Researcher: The starting design is a nanobody against Tetratricopeptide repeat protein 28 from Pleocyemata, possibly a single domain of it.

Target: MSSLRAISVAAVTPSRTGAADAVSYMQQDLAVAKSLGDIAGECRAHGNLGSAYFSKGNYKEALTSHRYQLVLAMKCKDTQAAASALTSLGKWTQ

Starting nanobody: EVQLVESGGGVVQPGGSLRLSCAASGSDFSNAVLAWYRQAPGKQRELVALIITEDDATSADSVKGRFTISRVNAKDTVYLQMNSLRPEDTALYYCYMIVRLGGPFHDYWGQGTLVTVSS

Co-folded model of the target and the binder:
Amino acid sequence: MSSLRAISVAAVTPSRTGAADAVSYMQQDLAVAKSLGDIAGECRAHGNLGSAYFSKGNYKEALTSHRYQLVLAMKCKDTQAAASALTSLGKWTQ
Amino acid sequence: EVQLVESGGGVVQPGGSLRLSCAASGSDFSNAVLAWYRQAPGKQRELVALIITEDDATSADSVKGRFTISRVNAKDTVYLQMNSLRPEDTALYYCYMIVRLGGPFHDYWGQGTLVTVSS
């Protein structure tokens, strides 16, 4: 039974949304990319995770995500993804 | 321990050329991504160029067509050829290397080499 309270809570209290929800969705994207063997998709997901973690103030997690993005960009020989990762890493390791 | 040693910086006239070198020691160089960054006084450090393999490299838009990164894995060395130098290229140039060795990431910075472009 879906209750009116559950609908009310969803409509009024978006407190678990925002950057935390973005991280959850991108973790799902990462898992799907991995299951499909989609290296380019994994690379993109790690880049998006890094940005999401940065927005939350989770700078250690952001750095780790961008390092994974860089390693996967290496595998794909994707210089644009590598440049994106290195730009983020260069700003944050100052 | 891994060390990055930059060389080749100096004073050069506008329109001139310099070649920067960065020699790595104690690392798995051939599996590393190499990059050059620069930092001018009062500015944020910026990516200048990166190289994944000898065939997969790119330079930042601000220096594209003028700066070329290359690597020689047999020498554990990465280079930055800088042509058509301008006063705004004046900066401290840093070599950067990142590798993954069996798990954790390892990244390394050189001490920097100064490039001054002036009359």
């Amino acid at each position: 039974m879906s209750s009116l309270r559950a609908i009310s809570v969803a409509a009024v209290t978006p407190s678990r949304t925002g950057a935390a929800d973005a991280v959850s969705y991108m973790q799902q994207d990462l898992a799907v990319a991995k299951s499909l063997g989609d290296i380019a998709g994994e690379c993109r997901a790690h880049g998006n995770l890094g940005s999401a973690y940065f927005s939350k103030g989770n700078y250690k997690e952001a750095l780790t995500s961008h390092r994974y993005q860089l390693v996967l960009a290496m595998k794909c020989k994707d210089t644009q993804a590598a440049a994106s990762a290195l730009t983020s890493l260069g700003k944050w390791t100052q | 321990e891994v060390q990055l040693v930059e060389s080749g910086g100096g004073v050069v006239q506008p329109g001139g050329s310099l070649r920067l070198s960065c020699a790595a020691s104690g690392s798995d160089f051939s599996n590393a991504v190499l990059a050059w960054y620069r930092q001018a006084p009062g500015k944020q450090r910026e990516l200048v160029a990166l190289i994944i393999t000898e065939d997969d490299a790119t330079s930042a838009d601000s220096v594209k067509g003028r700066f070329t990164i290359s690597r020689v894995n047999a020498k554990d060395t990465v280079y930055l050829q800088m042509n058509s130098l301008r006063p705004e290229d004046t900066a401290l140039y840093y070599c950067y290397m990142i590798v993954r060795l069996g798990g954790p990431f390892h990244d390394y910075w050189g001490q920097g080499t100064l490039v001054t472009v002036s009359s």

Numbering is sequential along each chain, not an antibody scheme. How does the nanobody sit?

Modeller: It covers a mostly helical patch running from target Arg67 to Gln94. CDR3 meets Arg67, Tyr68, Leu70 and Val71, while CDR2 lies against the stretch from Met74 to Leu86. The nanobody's framework also contributes: Leu47 packs on target Ala83 and Leu86, and Tyr37 and Arg45 hydrogen-bond to the target backbone. All structures and binding effects here are computed, with no experimental test.

Researcher: Each step is compared with the incumbent, the best design so far. What does Tyr96Gln + Phe105Leu do in CDR3?

Modeller: Computed binding goes down sharply. Tyr96 packs on target Leu86, and Phe105 on target Arg67, Tyr68 and Val71. Losing both rings may remove too much packing surface, but the variant has no reliable pose to inspect.

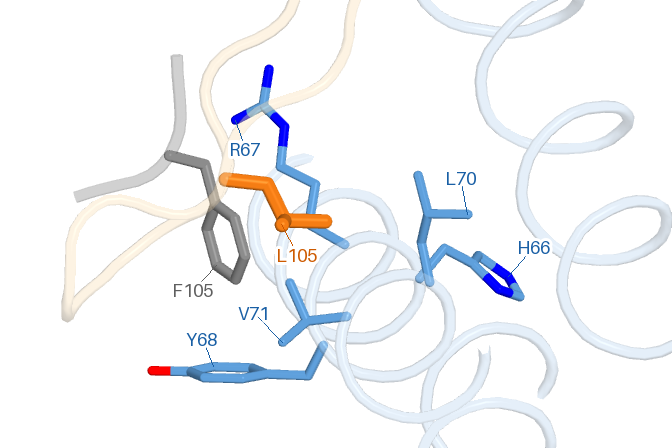
Phe105Leu is overlaid on the earlier pose near target Arg67, Tyr68 and Val71, with the old side chain gray, the new orange and the target blue. Dashes in these pictures mark polar contacts in a single prediction; some don't hold up in repeat predictions, and the text doesn't count them.

Researcher: And Phe105Ala + Asp107Tyr?

Modeller: That comes out far behind in the prediction, again with no dependable placement. It removes both the ring at 105 and Asp107's salt bridge to target Arg67, and either loss could matter.

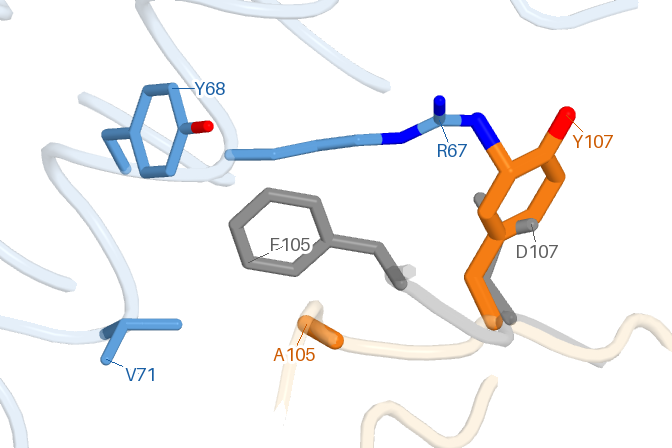
Phe105Ala + Asp107Tyr is shown with target Arg67, Tyr68 and Val71.

Researcher: What about Tyr96Trp alone?

Modeller: It is predicted to be very harmful. Tryptophan's larger ring may not fit where tyrosine meets target Leu86, though the pose is too uncertain to confirm that.

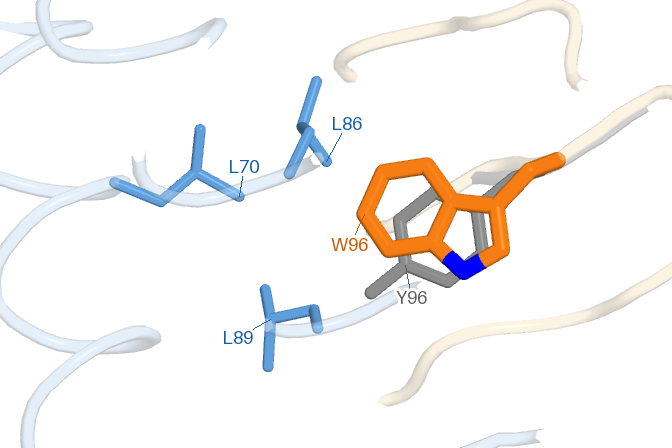
Tyr96Trp appears beside target Leu70, Leu86 and Leu89.

Researcher: How does Ile52Val + Asp56Gly fare in CDR2?

Modeller: It is predicted to diminish binding. Ile52 reaches target Met74, Lys77, Thr79 and Ala82, whereas the shorter valine keeps only Met74. Glycine gives up Asp56's contact with target Lys77, and nanobody Leu50 leaves target Thr79. Together, the smaller residues seem to loosen this edge.

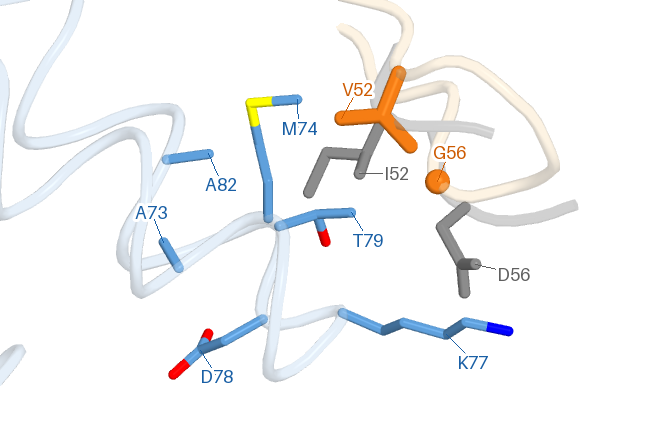
Ile52Val + Asp56Gly is drawn with target Met74, Lys77, Thr79 and Ala82.

Researcher: Asn31Asp, in CDR1?

Modeller: The swap is predicted to be harmless, with no real gain. Either residue only grazes target Met74, so the added charge probably has little to act on.

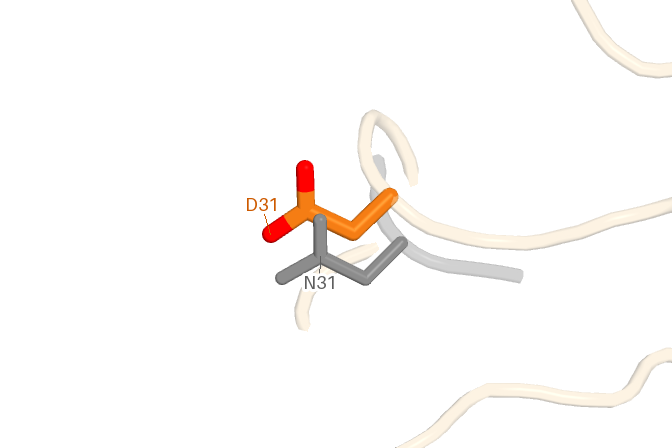
Asn31Asp is shown with no target residue near enough to draw.

Researcher: What happens with Leu50Ile in CDR2?

Modeller: Computed binding goes down. Isoleucine keeps target Ala82, Ala83 and Leu86 but misses Thr79. Elsewhere, nanobody Arg45 loses its hydrogen bond to target Thr93, and Phe105 leaves target Tyr68. The two isomers branch at different carbons, so shape appears to matter here.

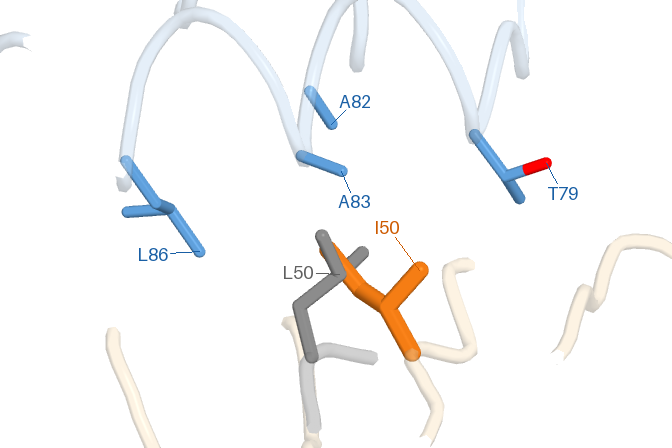
Leu50Ile faces target Thr79, Ala82, Ala83 and Leu86.

Researcher: And Thr53Arg, in the same loop?

Modeller: That is expected to be a much weaker binder. Threonine only brushes target Lys77, while arginine brings a positive charge close to it. Repulsion would explain why nanobody Ile52 and Asp56 both lose that lysine. Leu50 also slips off target Thr79.

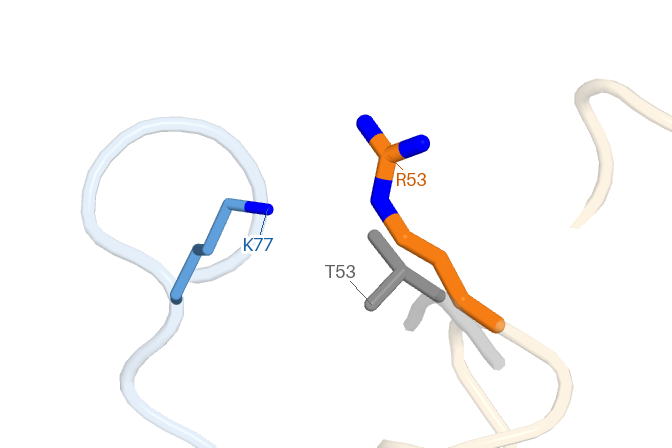
Thr53Arg is shown next to target Lys77.

Researcher: Leu50Asp + Ala57Val?

Modeller: The pair comes out behind in the prediction. Of leucine's target partners, aspartate keeps only Leu86, and a charge probably suits this nonpolar patch poorly. Position 57 hardly meets the target either way. Nanobody Asp56 moves from target Lys77 to Thr79, and Thr58 gains a hydrogen bond to that threonine's backbone and packing on Ala83, apparently without compensating.

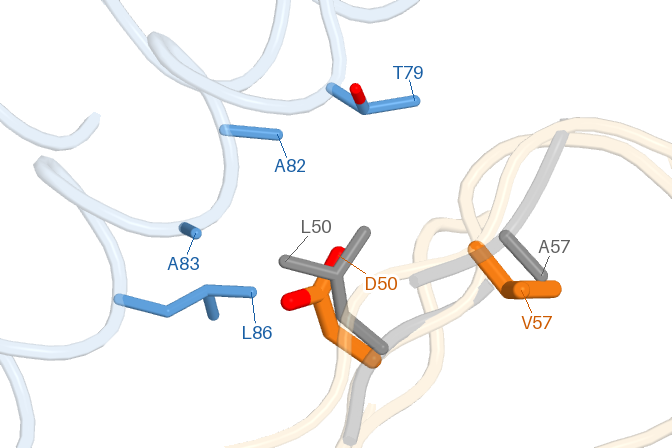
Leu50Asp + Ala57Val is drawn against target Thr79, Ala82, Ala83 and Leu86.

Researcher: What of Thr58Val + Leu101Arg, in CDR2 and CDR3?

Modeller: It is predicted to be harmful. Valine packs on target Thr79 as threonine does, and position 101 has no lasting contact before or after. Nanobody Phe105 loses target Tyr68, but the contacts offer no clear explanation.

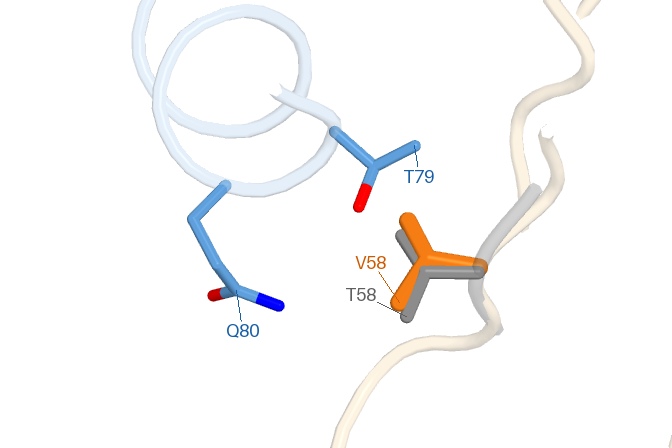
Thr58Val appears with target Thr79 and Gln80.

Researcher: And Thr58His + Phe105Tyr?

Modeller: Computed binding goes up, making this the incumbent. Position 58 trades target Thr79 for Ala83. Tyr105 keeps target Val71, exchanges packing on Arg67 and Tyr68 for Met74, and hydrogen-bonds to Arg67 through its own backbone. Both rings may sit well against the helices, but neither swap can take the credit alone.

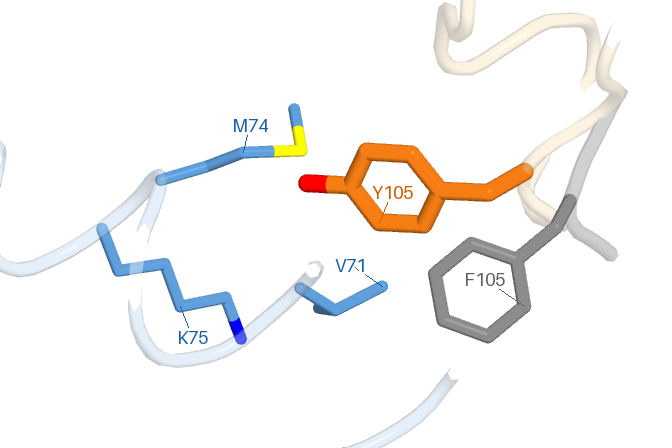
Phe105Tyr is shown near target Val71, Met74 and Lys75, with the old binder overlaid on the new pose.

Researcher: With those carried forward, what does Tyr96Met do?

Modeller: It is predicted to diminish binding. Methionine scarcely reaches target Leu86, and nanobody Trp109 loses its packing on target Thr93. Taken with the tryptophan result, this suggests the site suits tyrosine's particular size and shape.

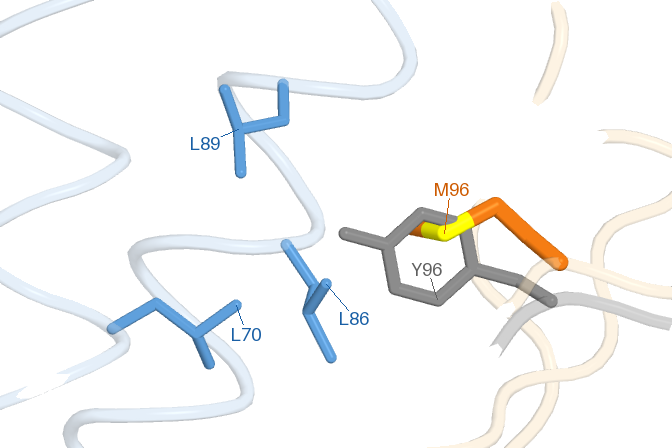
Tyr96Met is drawn with target Leu70, Leu86 and Leu89.

Researcher: How about Leu50Ile on this incumbent?

Modeller: Here it comes out far behind in the prediction. Leucine's packing on target Thr79, Ala82, Ala83 and Leu86 gives way to no trustworthy pose. Both backgrounds favor leucine, though why the penalty grows is unclear.

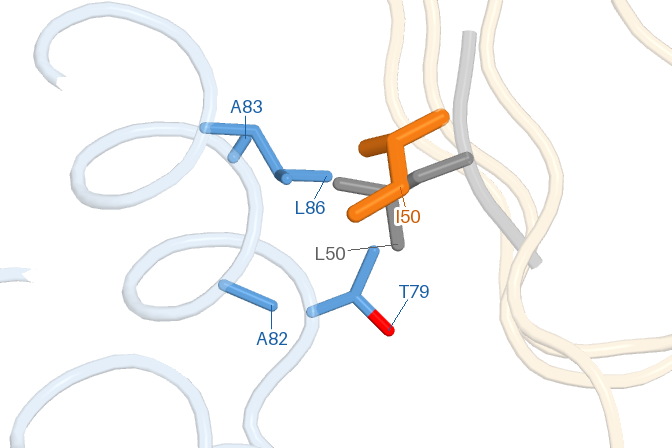
Leu50Ile is shown beside target Thr79, Ala82, Ala83 and Leu86.

Researcher: Asn31Asp + Ala57Gly?

Modeller: Computed binding falls. Position 31 still grazes target Met74, while glycine loses alanine's faint touch on target Thr79. The pose shifts: nanobody His58 gains Thr79, but Leu50 and Ile52 lose it, and Ile52 also leaves target Lys77. Since Asn31Asp is neutral on the starting design, glycine's flexibility is the likelier cause.

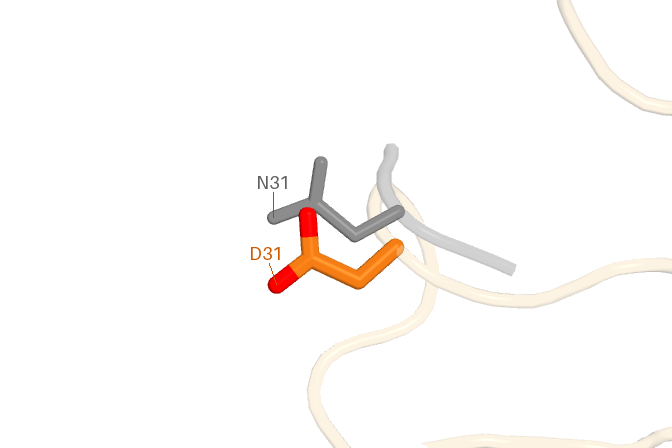
Asn31Asp is drawn without target residues, as none lies close enough.

Researcher: What about Val33Asp in CDR1?

Modeller: It is expected to be a weaker binder. Valine packs on target Met74, whereas aspartate forms a salt bridge with target Arg67 in a different pose. The new ion pair apparently does not repay the loss of the original fit.

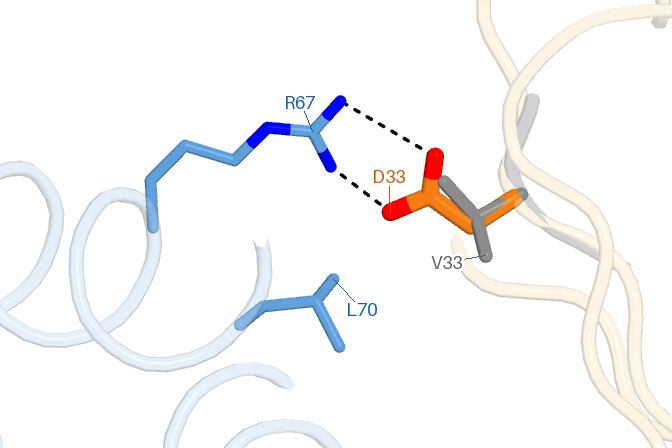
Val33Asp appears with target Arg67 and Leu70, with the old binder overlaid on the new pose.

Researcher: And Ile52Gln + His58Ser?

Modeller: The pair is predicted to be very harmful. Glutamine keeps target Met74 but loses Lys77 and Thr79, and serine gives up target Ala83. Nanobody Leu50 and Asp56 also shed contacts. Ile98 and Trp109 pick up target Arg67 and Gly90 respectively, but the weakened CDR2 packing seems to dominate.

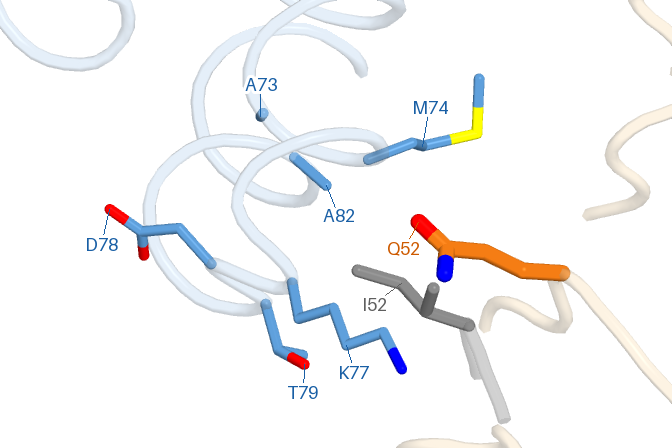
Ile52Gln is shown among target Met74, Lys77, Thr79 and Ala82.

Researcher: Ile98Phe, in CDR3?

Modeller: This swap is predicted to boost binding and joins the incumbent. Isoleucine packs only on target Leu70, while phenylalanine spans Leu70, Val71 and Met74. Covering more of that hydrophobic helix face probably outweighs nanobody Trp109's lost contact with target Thr93.

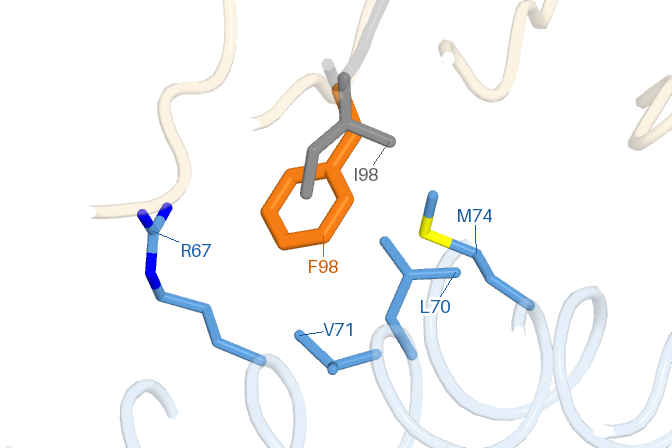
Ile98Phe is drawn with target Arg67, Leu70, Val71 and Met74.

Researcher: What does Asp107Trp do?

Modeller: It comes out behind in the prediction. The salt bridge to target Arg67 disappears, and tryptophan packs on target Thr79 in a different pose. That suggests the ion pair helps orient CDR3.

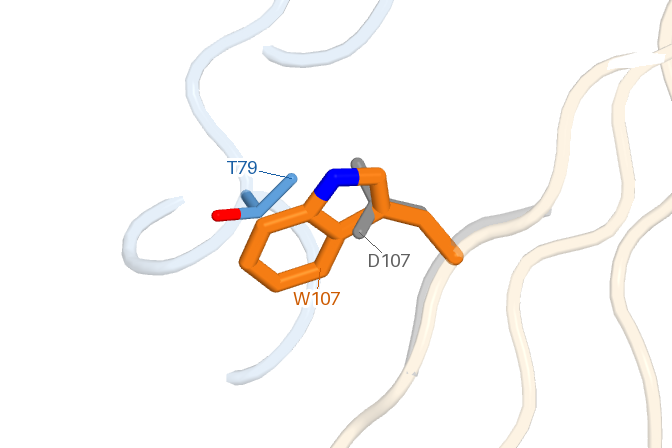
Asp107Trp appears near target Thr79, with the old binder overlaid on the new pose.

Researcher: And Thr53Trp + Phe98Ala?

Modeller: Computed binding goes down. Position 53 packs on target Lys77 with either residue, but alanine hardly reaches even Leu70 on the face Phe98 covers. Nanobody Tyr105 moves from target Val71 and Met74 to Arg67 and Leu70, and Asp107's salt bridge breaks. Losing the ring at 98 is the likelier cause, though the swaps are not separated.

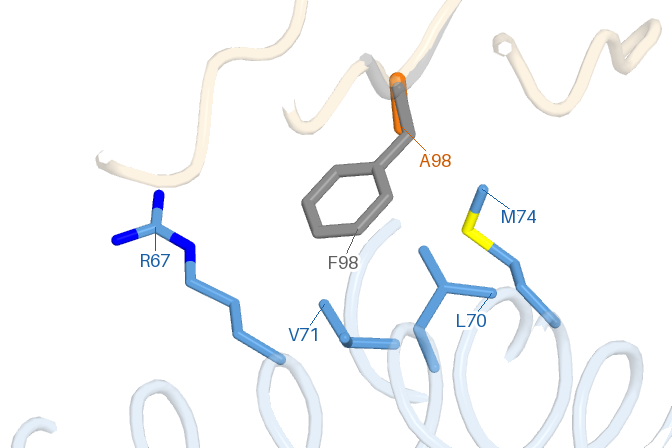
Phe98Ala is shown with target Arg67, Leu70, Val71 and Met74.

Researcher: Which design is best overall?

Modeller: The one carrying Thr58His + Ile98Phe + Phe105Tyr. It is expected to be a much stronger binder than the start, and its interface is modelled with confidence.

Final nanobody: EVQLVESGGGVVQPGGSLRLSCAASGSDFSNAVLAWYRQAPGKQRELVALIITEDDAHSADSVKGRFTISRVNAKDTVYLQMNSLRPEDTALYYCYMFVRLGGPYHDYWGQGTLVTVSS

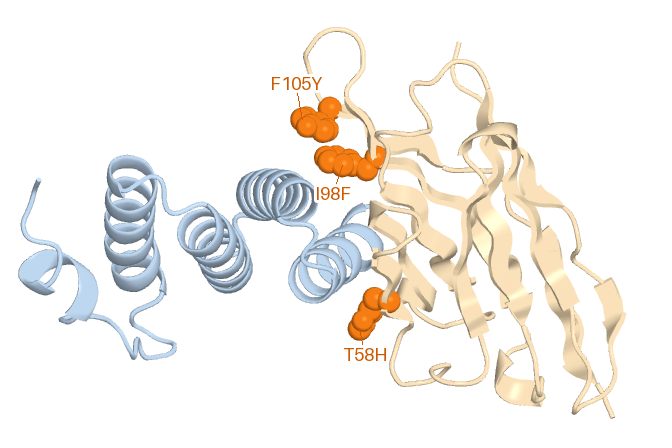
The final complex shows the target in pale blue and the nanobody in pale orange, with Thr58His, Ile98Phe and Phe105Tyr as orange spheres.

Researcher: So what does this target want from a binder?

Modeller: The predictions favor aromatic cover for target Leu70, Val71 and Met74, supplied by nanobody Phe98 and Tyr105, with nonpolar Val33 alongside and acidic Asp107 pairing with target Arg67. Around target Thr79, Ala83 and Leu86, they favor closely fitted side chains: leucine at nanobody position 50, isoleucine at 52 and tyrosine at 96. Histidine at 58 fits too, though its own contribution is unresolved. Framework Tyr37, Arg45 and Leu47 hold the target from Ala83 to Gln94, but no step varies them.

The predictions argue against positive charge near target Lys77, aspartate in place of the nonpolar residues at nanobody positions 33 or 50, and trimming CDR2 side chains. Where the fit is already close, as at 50 and 96, even a chemically similar replacement lowers computed binding.